Student: The target is a DUF779 domain-containing protein: MMVDKVTATEATLELIEFLKKKHGNELMFHQSGGCCDNSAANCYLSGELTIGPGDEYLGAIGGCPFYMSKSQYEYWKHTQLIIDVIDGHGGTFSLEGPEGKAFHTRSRVFTDEELAELSSAKN

The starting nanobody is: EVQLVESGGGLVQPGRSLTLSCAASGFLSDTNRVGWYRQAPGKQRELVAAITRRRIDYADSVKGRFTISRDNAKNSIYLQMNSLRPEDTALYYCAAREWTTHEDYWGQGTQVTVSS

The predicted pose of the binder on its target:
């Protein structure tokens, strides 16, 4: 069984498809470093945000690569990120903001079985 | 570190034009996304225009009336606002996002009031 580190709700997948039609298919995500419920996933055109050695690749949502900083990932690594959509104005320069929407990061703690599977698959 | 200072706001009549300027006092790479936000009384801050090396985005409400531009030699960003309407009344902020550090920088804002 494959366990995803990041997933997306149907609303998020629909918004991703809309943004692809408006801006082109090459989109990417970076999880903000916000605290508590202020965490947001920011959406950009691929290549507009520099991904470096301090960034962790978590997987893809809607076919778009999803990253976060390695230091933040140490805090989040025991949780699955679930990217949802709420009404709002998005993160700074995030592509969904002009649509009156905001990508919003929810999370759940992995089960022990899921954590074991993630360790086996990574190795 | 980047500091952003806006200027050029004021009181103008509907249908007139203004140019806002944003001077950066630190290094601002042409790969950074920079732009203008605005906040009207009682409303949330909203994107007006953004520019990177390769693309420009406008809010639907200003498209065709506002033009963002960038002068890398002067380390400055501009917003030409034509055909101003009362609903353009807001505090206008210059913003920048540093791509390598993922840090946001904001100016203090400049007031634009469109009224008879």

Tutor: All structures and binding effects here are model predictions, so experiments might show something different.

Student: Numbering each chain sequentially, the first binder mutant carries p.Thr52Val in CDR2 and p.Thr100Ile in CDR3. Thr52 only grazes target Glu48, and Thr100 has no lasting contact. What happens?

Tutor: Predicted binding is essentially unchanged, so the start remains the running best. Val52 packs against target Glu48 and Ile100 against target Thr50, but binder Arg33 loses its salt bridge to Glu48. The gains and loss may cancel.

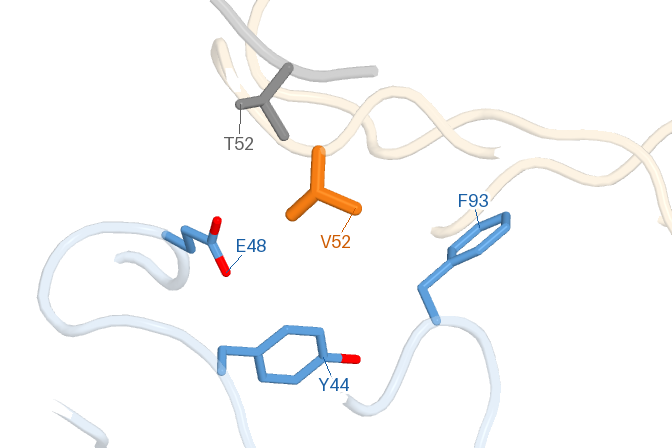
The p.Thr52Val substitution, with the old side chain gray, the new one orange, and target Tyr44, Glu48 and Phe93 blue. Each close-up shows one of several predicted models, with close polar atoms joined by dashes; some don't hold up in repeat predictions, and the text doesn't count them.

Student: What about p.Trp99Arg in CDR3? The tryptophan lies against target Tyr44, Glu48 and Leu49 and hydrogen-bonds to the Glu48 backbone.

Tutor: Predicted affinity rises sharply, making this the running best. Arg99 still meets target Glu48 and Leu49, and hydrogen-bonds to the Gly47 backbone and to Thr50, including a backbone-to-backbone link. Binder His102 also bonds to that threonine's backbone. A flexible hydrogen-bond donor probably suits this target loop better than a bulky ring.

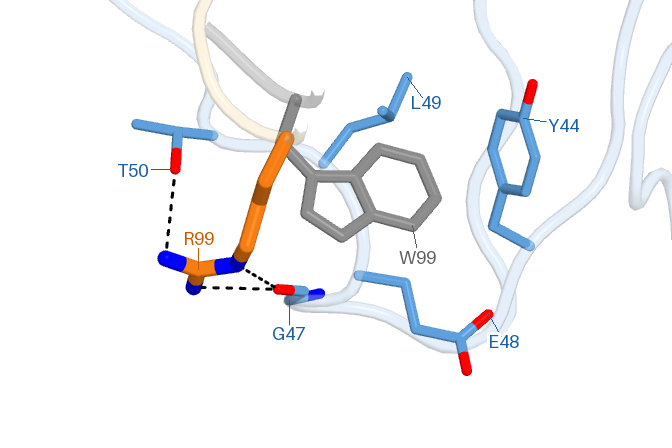
The p.Trp99Arg substitution beside target Tyr44 and Gly47 through Thr50.

Student: Next come p.Ala50Val and p.Arg55Lys in CDR2. Ala50 touches target Phe93, while Arg55 rests on target Leu45 and forms a salt bridge with Glu48.

Tutor: The modelled interaction gets weaker. Val50 still touches target Phe93. Lys55 keeps target Leu45 and bonds to His23, but gives up the salt bridge. That loss may matter, though the two substitutions cannot be separated.

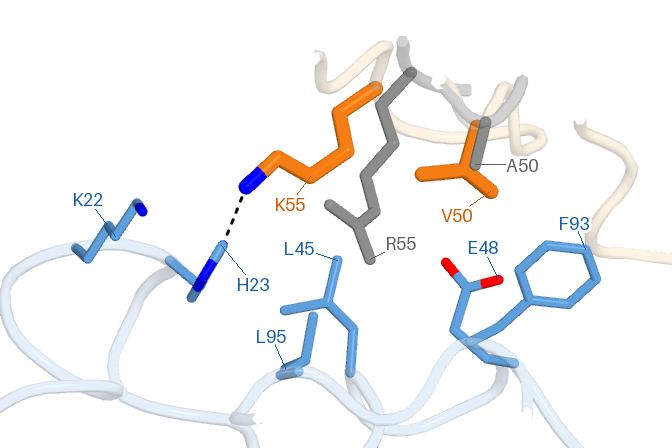
The p.Arg55Lys and p.Ala50Val substitutions near target His23, Leu45, Glu48 and Phe93.

Student: And p.Leu28Ile and p.Arg33Met in CDR1, with p.Arg97Gln in CDR3? Leu28 has no stable contact. Arg33 pairs with target Glu48 and touches Phe93; Arg97 bonds to target Tyr44 and packs against it, Leu49 and Phe93.

Tutor: Predicted binding is improved, and all three join the running best. Ile28 remains unengaged, Gln97 keeps the bond to target Tyr44, and Met33 spreads over target Tyr44, Glu48, Leu49 and Phe93. Binder Thr52 now hydrogen-bonds to Glu48. Methionine plausibly suits this largely hydrophobic patch, but the credit belongs to the combination.

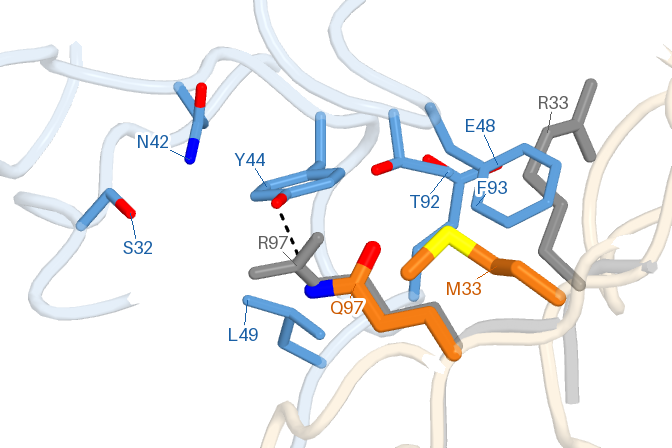
The p.Arg97Gln and p.Arg33Met substitutions among target Tyr44, Glu48, Leu49 and Phe93.

Student: How do p.Gly35Ser and p.Arg54Leu fare? Gly35 just brushes target Phe93. Arg54, in CDR2, lies against target Leu45 and Glu48 and bonds to the Ser46 backbone.

Tutor: Predicted affinity falls steeply. Ser35 packs against target Phe93 and Leu54 against target Leu45, Gly47 and Glu48, but the Ser46 bond disappears. Leucine's side chain cannot donate hydrogen bonds, which may contribute, as may crowding from the serine.

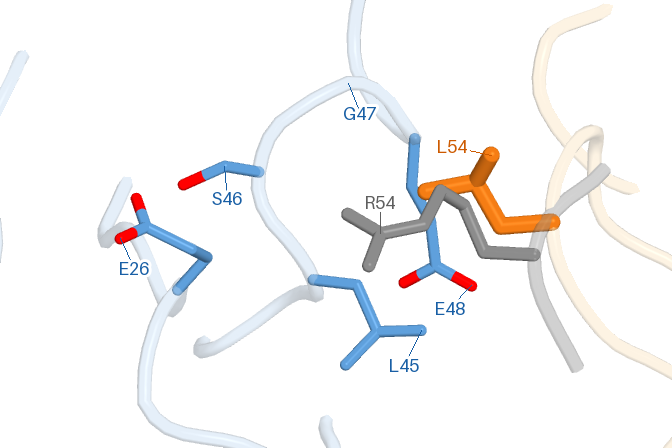
The p.Arg54Leu substitution beside target Glu26 and Leu45 through Glu48.

Student: Consider p.Thr52Leu, p.Arg54Lys and p.His102Arg. Thr52 bonds to target Glu48, and Arg54 to the target's Ser46 backbone. His102, in CDR3, touches target His30 and Leu49 and bonds to the Thr50 backbone.

Tutor: This mutant is strongly disfavored by the calculation. Lys54 and Arg102 preserve the old contacts, and Arg102 adds a salt bridge to target Asp55. However, Leu52 meets target Glu48 and Phe93 without a hydrogen bond, and binder Arg99 loses its backbone pairing with target Thr50. Those losses may outweigh the bridge.

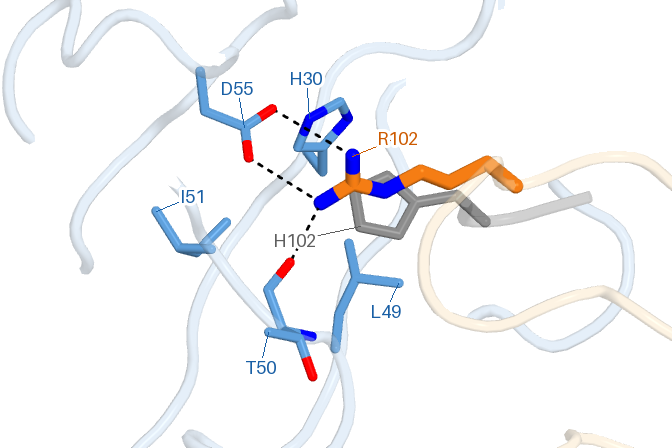
The p.His102Arg substitution near target His30, Leu49, Thr50 and Asp55.

Student: What does p.Thr52Leu do alone, replacing the threonine that bonds to target Glu48?

Tutor: The modelled interaction gets much weaker. Leu52 touches Glu48 without bonding to it, and binder Arg99 stops packing against target Glu48 and Leu49. Valine was tolerated in the first mutant, before that bond existed, so both the lost hydroxyl and leucine's extra bulk are plausible causes.

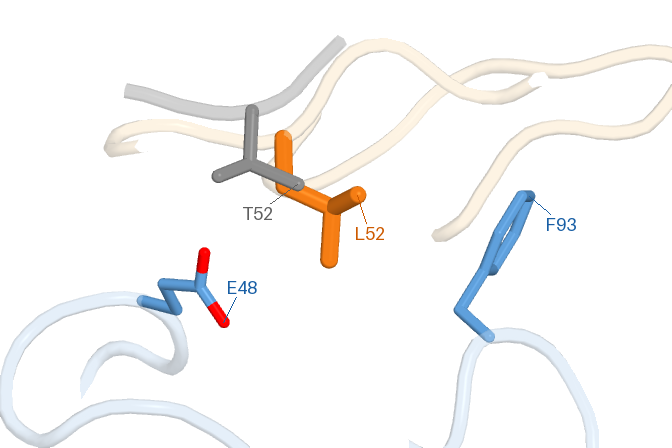
The p.Thr52Leu substitution beside target Glu48 and Phe93.

Student: Suppose p.Thr52Leu comes with p.His102Gly and p.Asp104Pro. The old residues bond to target Glu48, Thr50 and Thr92, respectively.

Tutor: Predicted binding is greatly reduced. The calculation settles on no reliable arrangement of the complex, so new contacts cannot be described. Glycine and proline might disturb the shape of CDR3, on top of the leucine's cost.

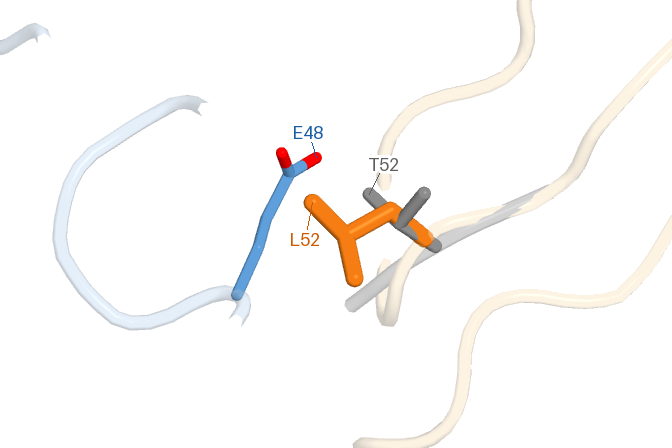
The p.Thr52Leu substitution near target Glu48, with the mutant laid onto the earlier design's pose.

Student: What of p.Asp57Ser with p.Gln97Arg? Asp57, in CDR2, skims target His23 and Leu95. Gln97 bonds to target Tyr44 and touches Phe93.

Tutor: Predicted affinity rises, and both enter the running best. Ser57 makes no persistent contact, and Arg97 has the same partners as the glutamine. In the binder's framework, Tyr37 moves from target Thr92 back to Phe93, and Leu47 regains that ring too. Better enclosure of Phe93 may explain the gain, though neither substitution is isolated.

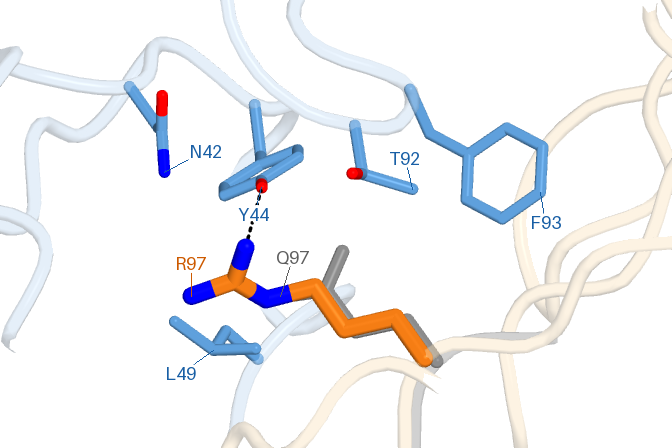
The p.Gln97Arg substitution among target Tyr44, Leu49, Thr92 and Phe93.

Student: Now take p.Ala95Ile, p.Arg99Glu and p.Asp104Glu, all in CDR3. Ala95 hardly reaches target Phe93, Arg99 runs along target Gly47 through Thr50, and Asp104 bonds to target Thr92.

Tutor: Together they are disfavored by the calculation. Ile95 reaches target Phe93 and Glu104 holds target Thr92, but Glu99 retains only target Thr50. A likely contributor is the lost loop contact, perhaps with repulsion between Glu99 and target Glu48.

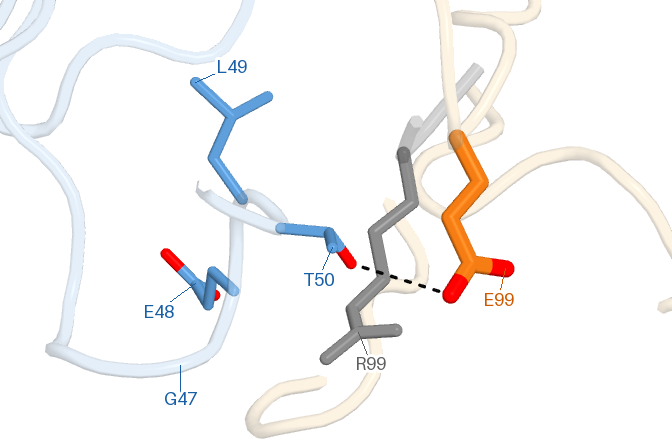
The p.Arg99Glu substitution alongside target Gly47 through Thr50.

Student: And p.His102Val alone? The histidine sits against target His30 and Leu49 and bonds to the Thr50 backbone.

Tutor: Predicted binding is reduced. Val102 exchanges those partners for target Gly33, and binder Arg99 loses its bonds to the target backbone at Gly47 and Thr50. This suggests that His102 helps seat CDR3 against the loop.

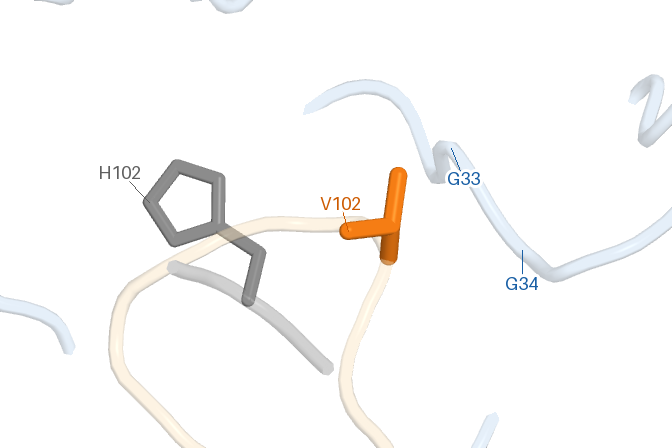
The p.His102Val substitution near target Gly33 and Gly34, with the old binder laid onto the new pose.

Student: How about p.Arg97Glu and p.Asp104Tyr? Arg97 bonds to target Tyr44 and touches Phe93, while Asp104 bonds to target Thr92.

Tutor: Here predicted affinity falls. Tyr104 takes over the bond to target Tyr44 and packs against Thr92 and Phe93, but the Thr92 bond is gone. Glu97 touches only target Leu49, and binder Arg99 loses part of its hold on the loop. The new ring apparently cannot repay those losses.

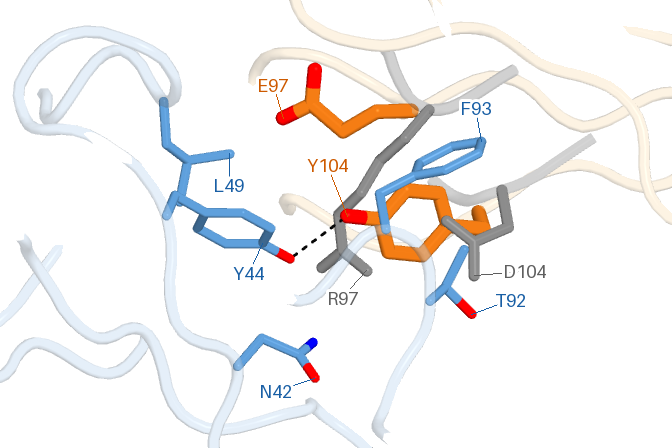
The p.Asp104Tyr and p.Arg97Glu substitutions near target Tyr44, Leu49, Thr92 and Phe93.

Student: What if that same arginine, against target Tyr44 and Phe93, changes alone through p.Arg97Phe?

Tutor: The modelled interaction gets weaker. Phe97 packs broadly over target Tyr44, Leu49, Thr92 and Phe93, but makes no hydrogen bond, and binder Met33 loses target Leu49. The rigid ring may compete with the methionine for space, and the missing bond may add to the cost.

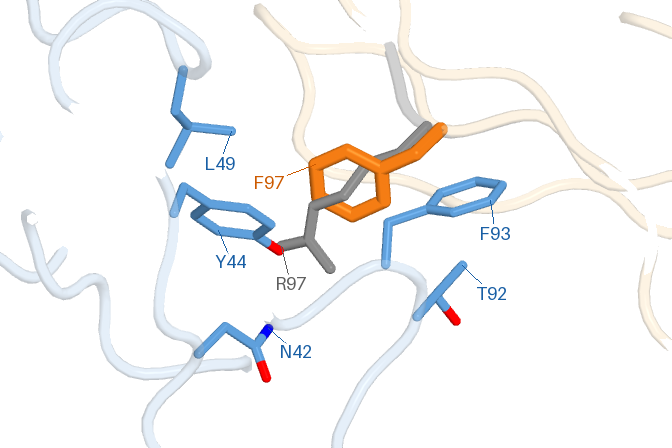
The p.Arg97Phe substitution among target Tyr44, Leu49, Thr92 and Phe93.

Student: Another mutant combines p.Thr52Leu, p.Arg97Gln and p.His102Arg, replacing residues bonded to target Glu48, Tyr44 and Thr50, respectively. What follows?

Tutor: Predicted affinity falls a long way. The binder shifts, and those bonds vanish. Leu52 lies against target Tyr44, Glu48 and Phe93, Gln97 merely grazes target Leu49, and Arg102 bridges to target Asp55. Leu52 is a likely contributor, given its effect alone.

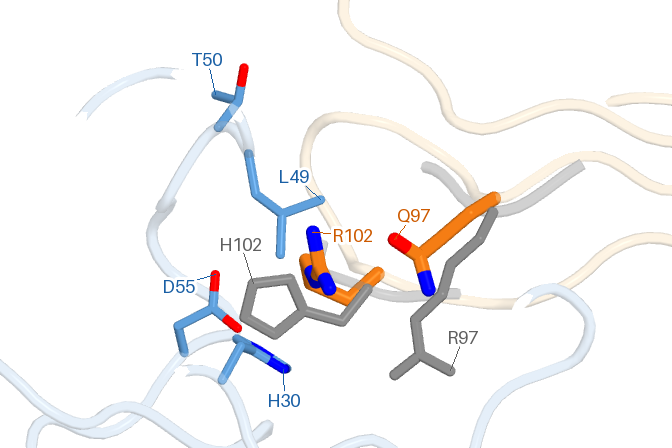
The p.His102Arg and p.Arg97Gln substitutions with target His30, Leu49 and Asp55, the old binder laid onto the new pose.

Student: And just p.Arg97Gln and p.His102Arg, at the positions bonded to target Tyr44 and Thr50?

Tutor: The pair is disfavored by the calculation. Both bonds survive, and Arg102 adds a hydrogen bond to target His30 and a salt bridge to Asp55. Yet binder Tyr37 and Leu47 leave target Phe93, reversing what accompanied the return of Arg97. That framework packing may matter more than the added polar contacts.

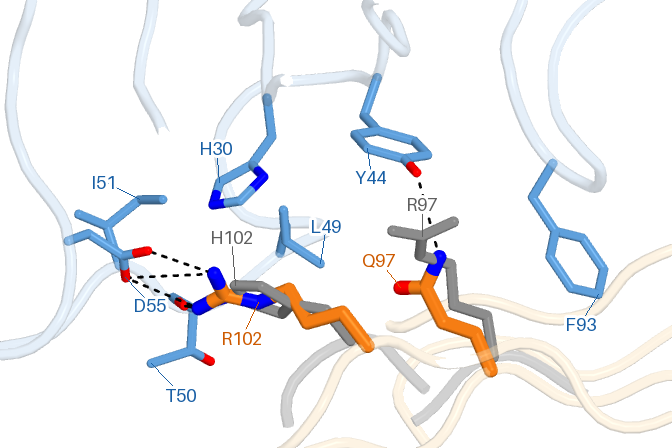
The p.His102Arg and p.Arg97Gln substitutions near target His30, Tyr44, Asp55 and Phe93.

Student: What about p.Ala50Tyr, p.Arg53Asn and p.His102Ser? Ala50 touches target Phe93, Arg53 target Glu48, and His102 target His30, Leu49 and Thr50.

Tutor: Predicted binding is reduced. Tyr50 stays against target Phe93, Asn53 bonds to the target's Gly47 backbone, and Ser102 keeps only target Leu49. Binder Arg55 also loses its bond to the target's Phe93 backbone. Serine may be too short, or tyrosine may crowd its neighbors.

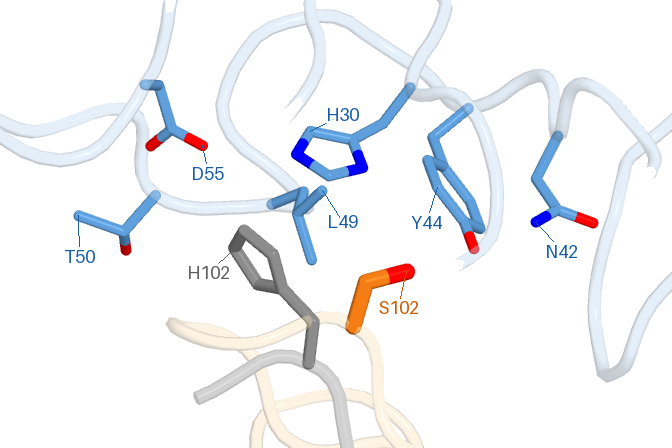
The p.His102Ser substitution near target His30, Leu49 and Thr50.

Student: Next are p.Arg54Lys and p.Ala95Met. Arg54 now has a salt bridge to target Glu26 besides its Ser46 backbone bond, and Ala95 scarcely meets target Phe93.

Tutor: The modelled interaction gets far weaker. Met95 packs against target Thr92 and Phe93, but Lys54 loses both polar links, and binder Arg99 loses its bond to target Gly47. Lysine may be a poor stand-in for arginine's broad charged tip, although it kept the Ser46 bond earlier, and methionine's bulk could also be responsible.

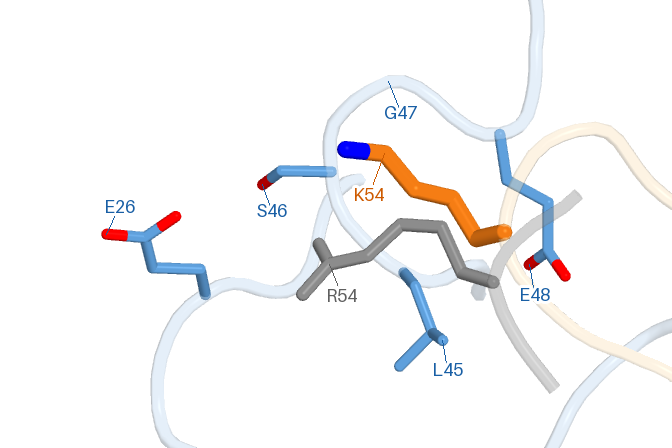
The p.Arg54Lys substitution beside target Glu26 and Leu45 through Glu48.

Student: How do p.Val34Leu and p.Arg53Thr compare? Val34, in CDR1, is at the fringe of target Phe93, and Arg53 rests against target Glu48.

Tutor: Predicted affinity holds about level, and the running best stays. Leu34 remains marginal to target Phe93, and Thr53 only brushes target Gly47. The packing of Arg53 therefore seems dispensable.

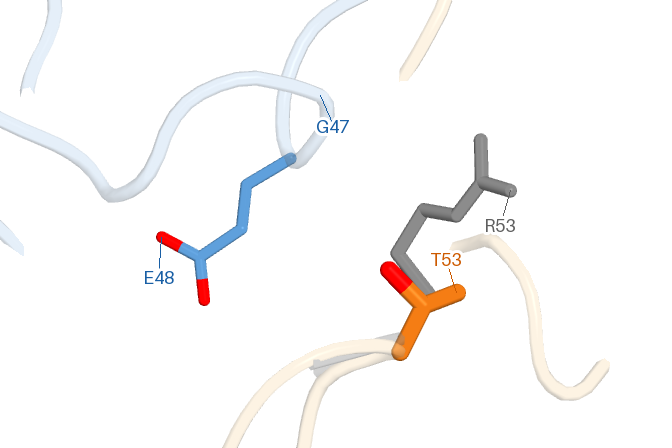
The p.Arg53Thr substitution near target Gly47 and Glu48.

Student: And p.Met33Ser, p.Arg97Met and p.His102Arg? Met33 covers target Tyr44, Glu48, Leu49 and Phe93, while Arg97 and His102 bond to target Tyr44 and Thr50, respectively.

Tutor: Predicted binding is roughly unchanged, so these are not carried forward. Ser33 keeps only target Phe93, Met97 packs against target Tyr44 and Phe93, and Arg102 bonds to target His30 and touches Leu49. The contacts do not readily explain why the losses cost so little.

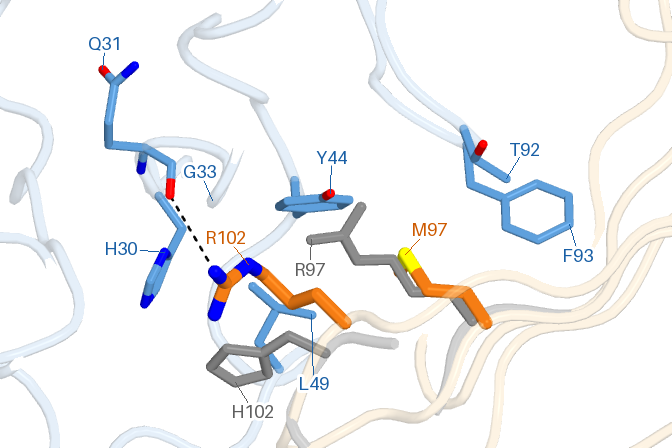
The p.His102Arg and p.Arg97Met substitutions among target His30, Tyr44, Leu49 and Phe93.

Student: Which design is best overall?

Tutor: The one carrying p.Leu28Ile, p.Arg33Met, p.Asp57Ser and p.Trp99Arg, with position 97 back at arginine. Its predicted binding is greatly improved over the start, and its interface is modelled with confidence. Its sequence is: EVQLVESGGGLVQPGRSLTLSCAASGFISDTNMVGWYRQAPGKQRELVAAITRRRISYADSVKGRFTISRDNAKNSIYLQMNSLRPEDTALYYCAARERTTHEDYWGQGTQVTVSS

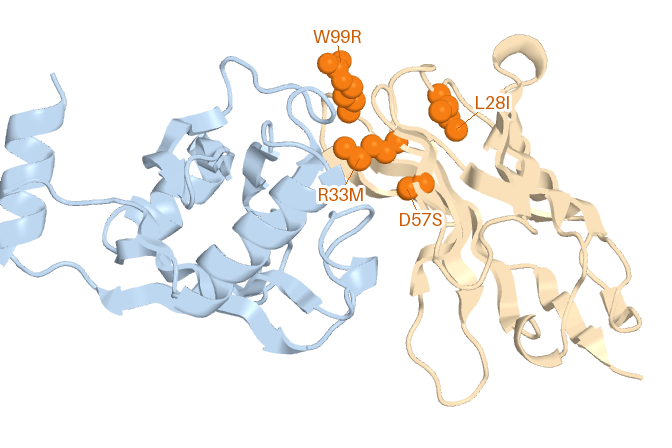
The whole final complex, with the target pale blue, the binder pale orange and side chains that differ from the start as orange spheres.

Student: So what does this target want from a binder?

Tutor: The predictions favor hydrogen bonds along the target's Ser46 to Thr50 loop, together with packing around its Phe93. For the loop, the clearest evidence supports arginine at binder position 99, a small polar threonine at 52 and histidine at 102. Binder Arg54 and Arg55 complement target Glu26 and Glu48, though neither is varied alone.

Around target Phe93, the favored binder places hydrophobic Met33, Tyr37, Leu47 and a small Ala50, with Arg97 bonding to target Tyr44 and Asp104 to target Thr92. There is some latitude, since binder Ser33, Met97 and Arg102 together do about as well.

The predictions argue most firmly against leucine at binder position 52, and also against phenylalanine at 97 and valine at 102. Acidic residues at 97 or 99 and larger ones at 50 or 95 are suspect, though seen only in combinations. Extra packing or a new salt bridge is seldom favored when it costs the loop's hydrogen bonds or the framework's hold on target Phe93.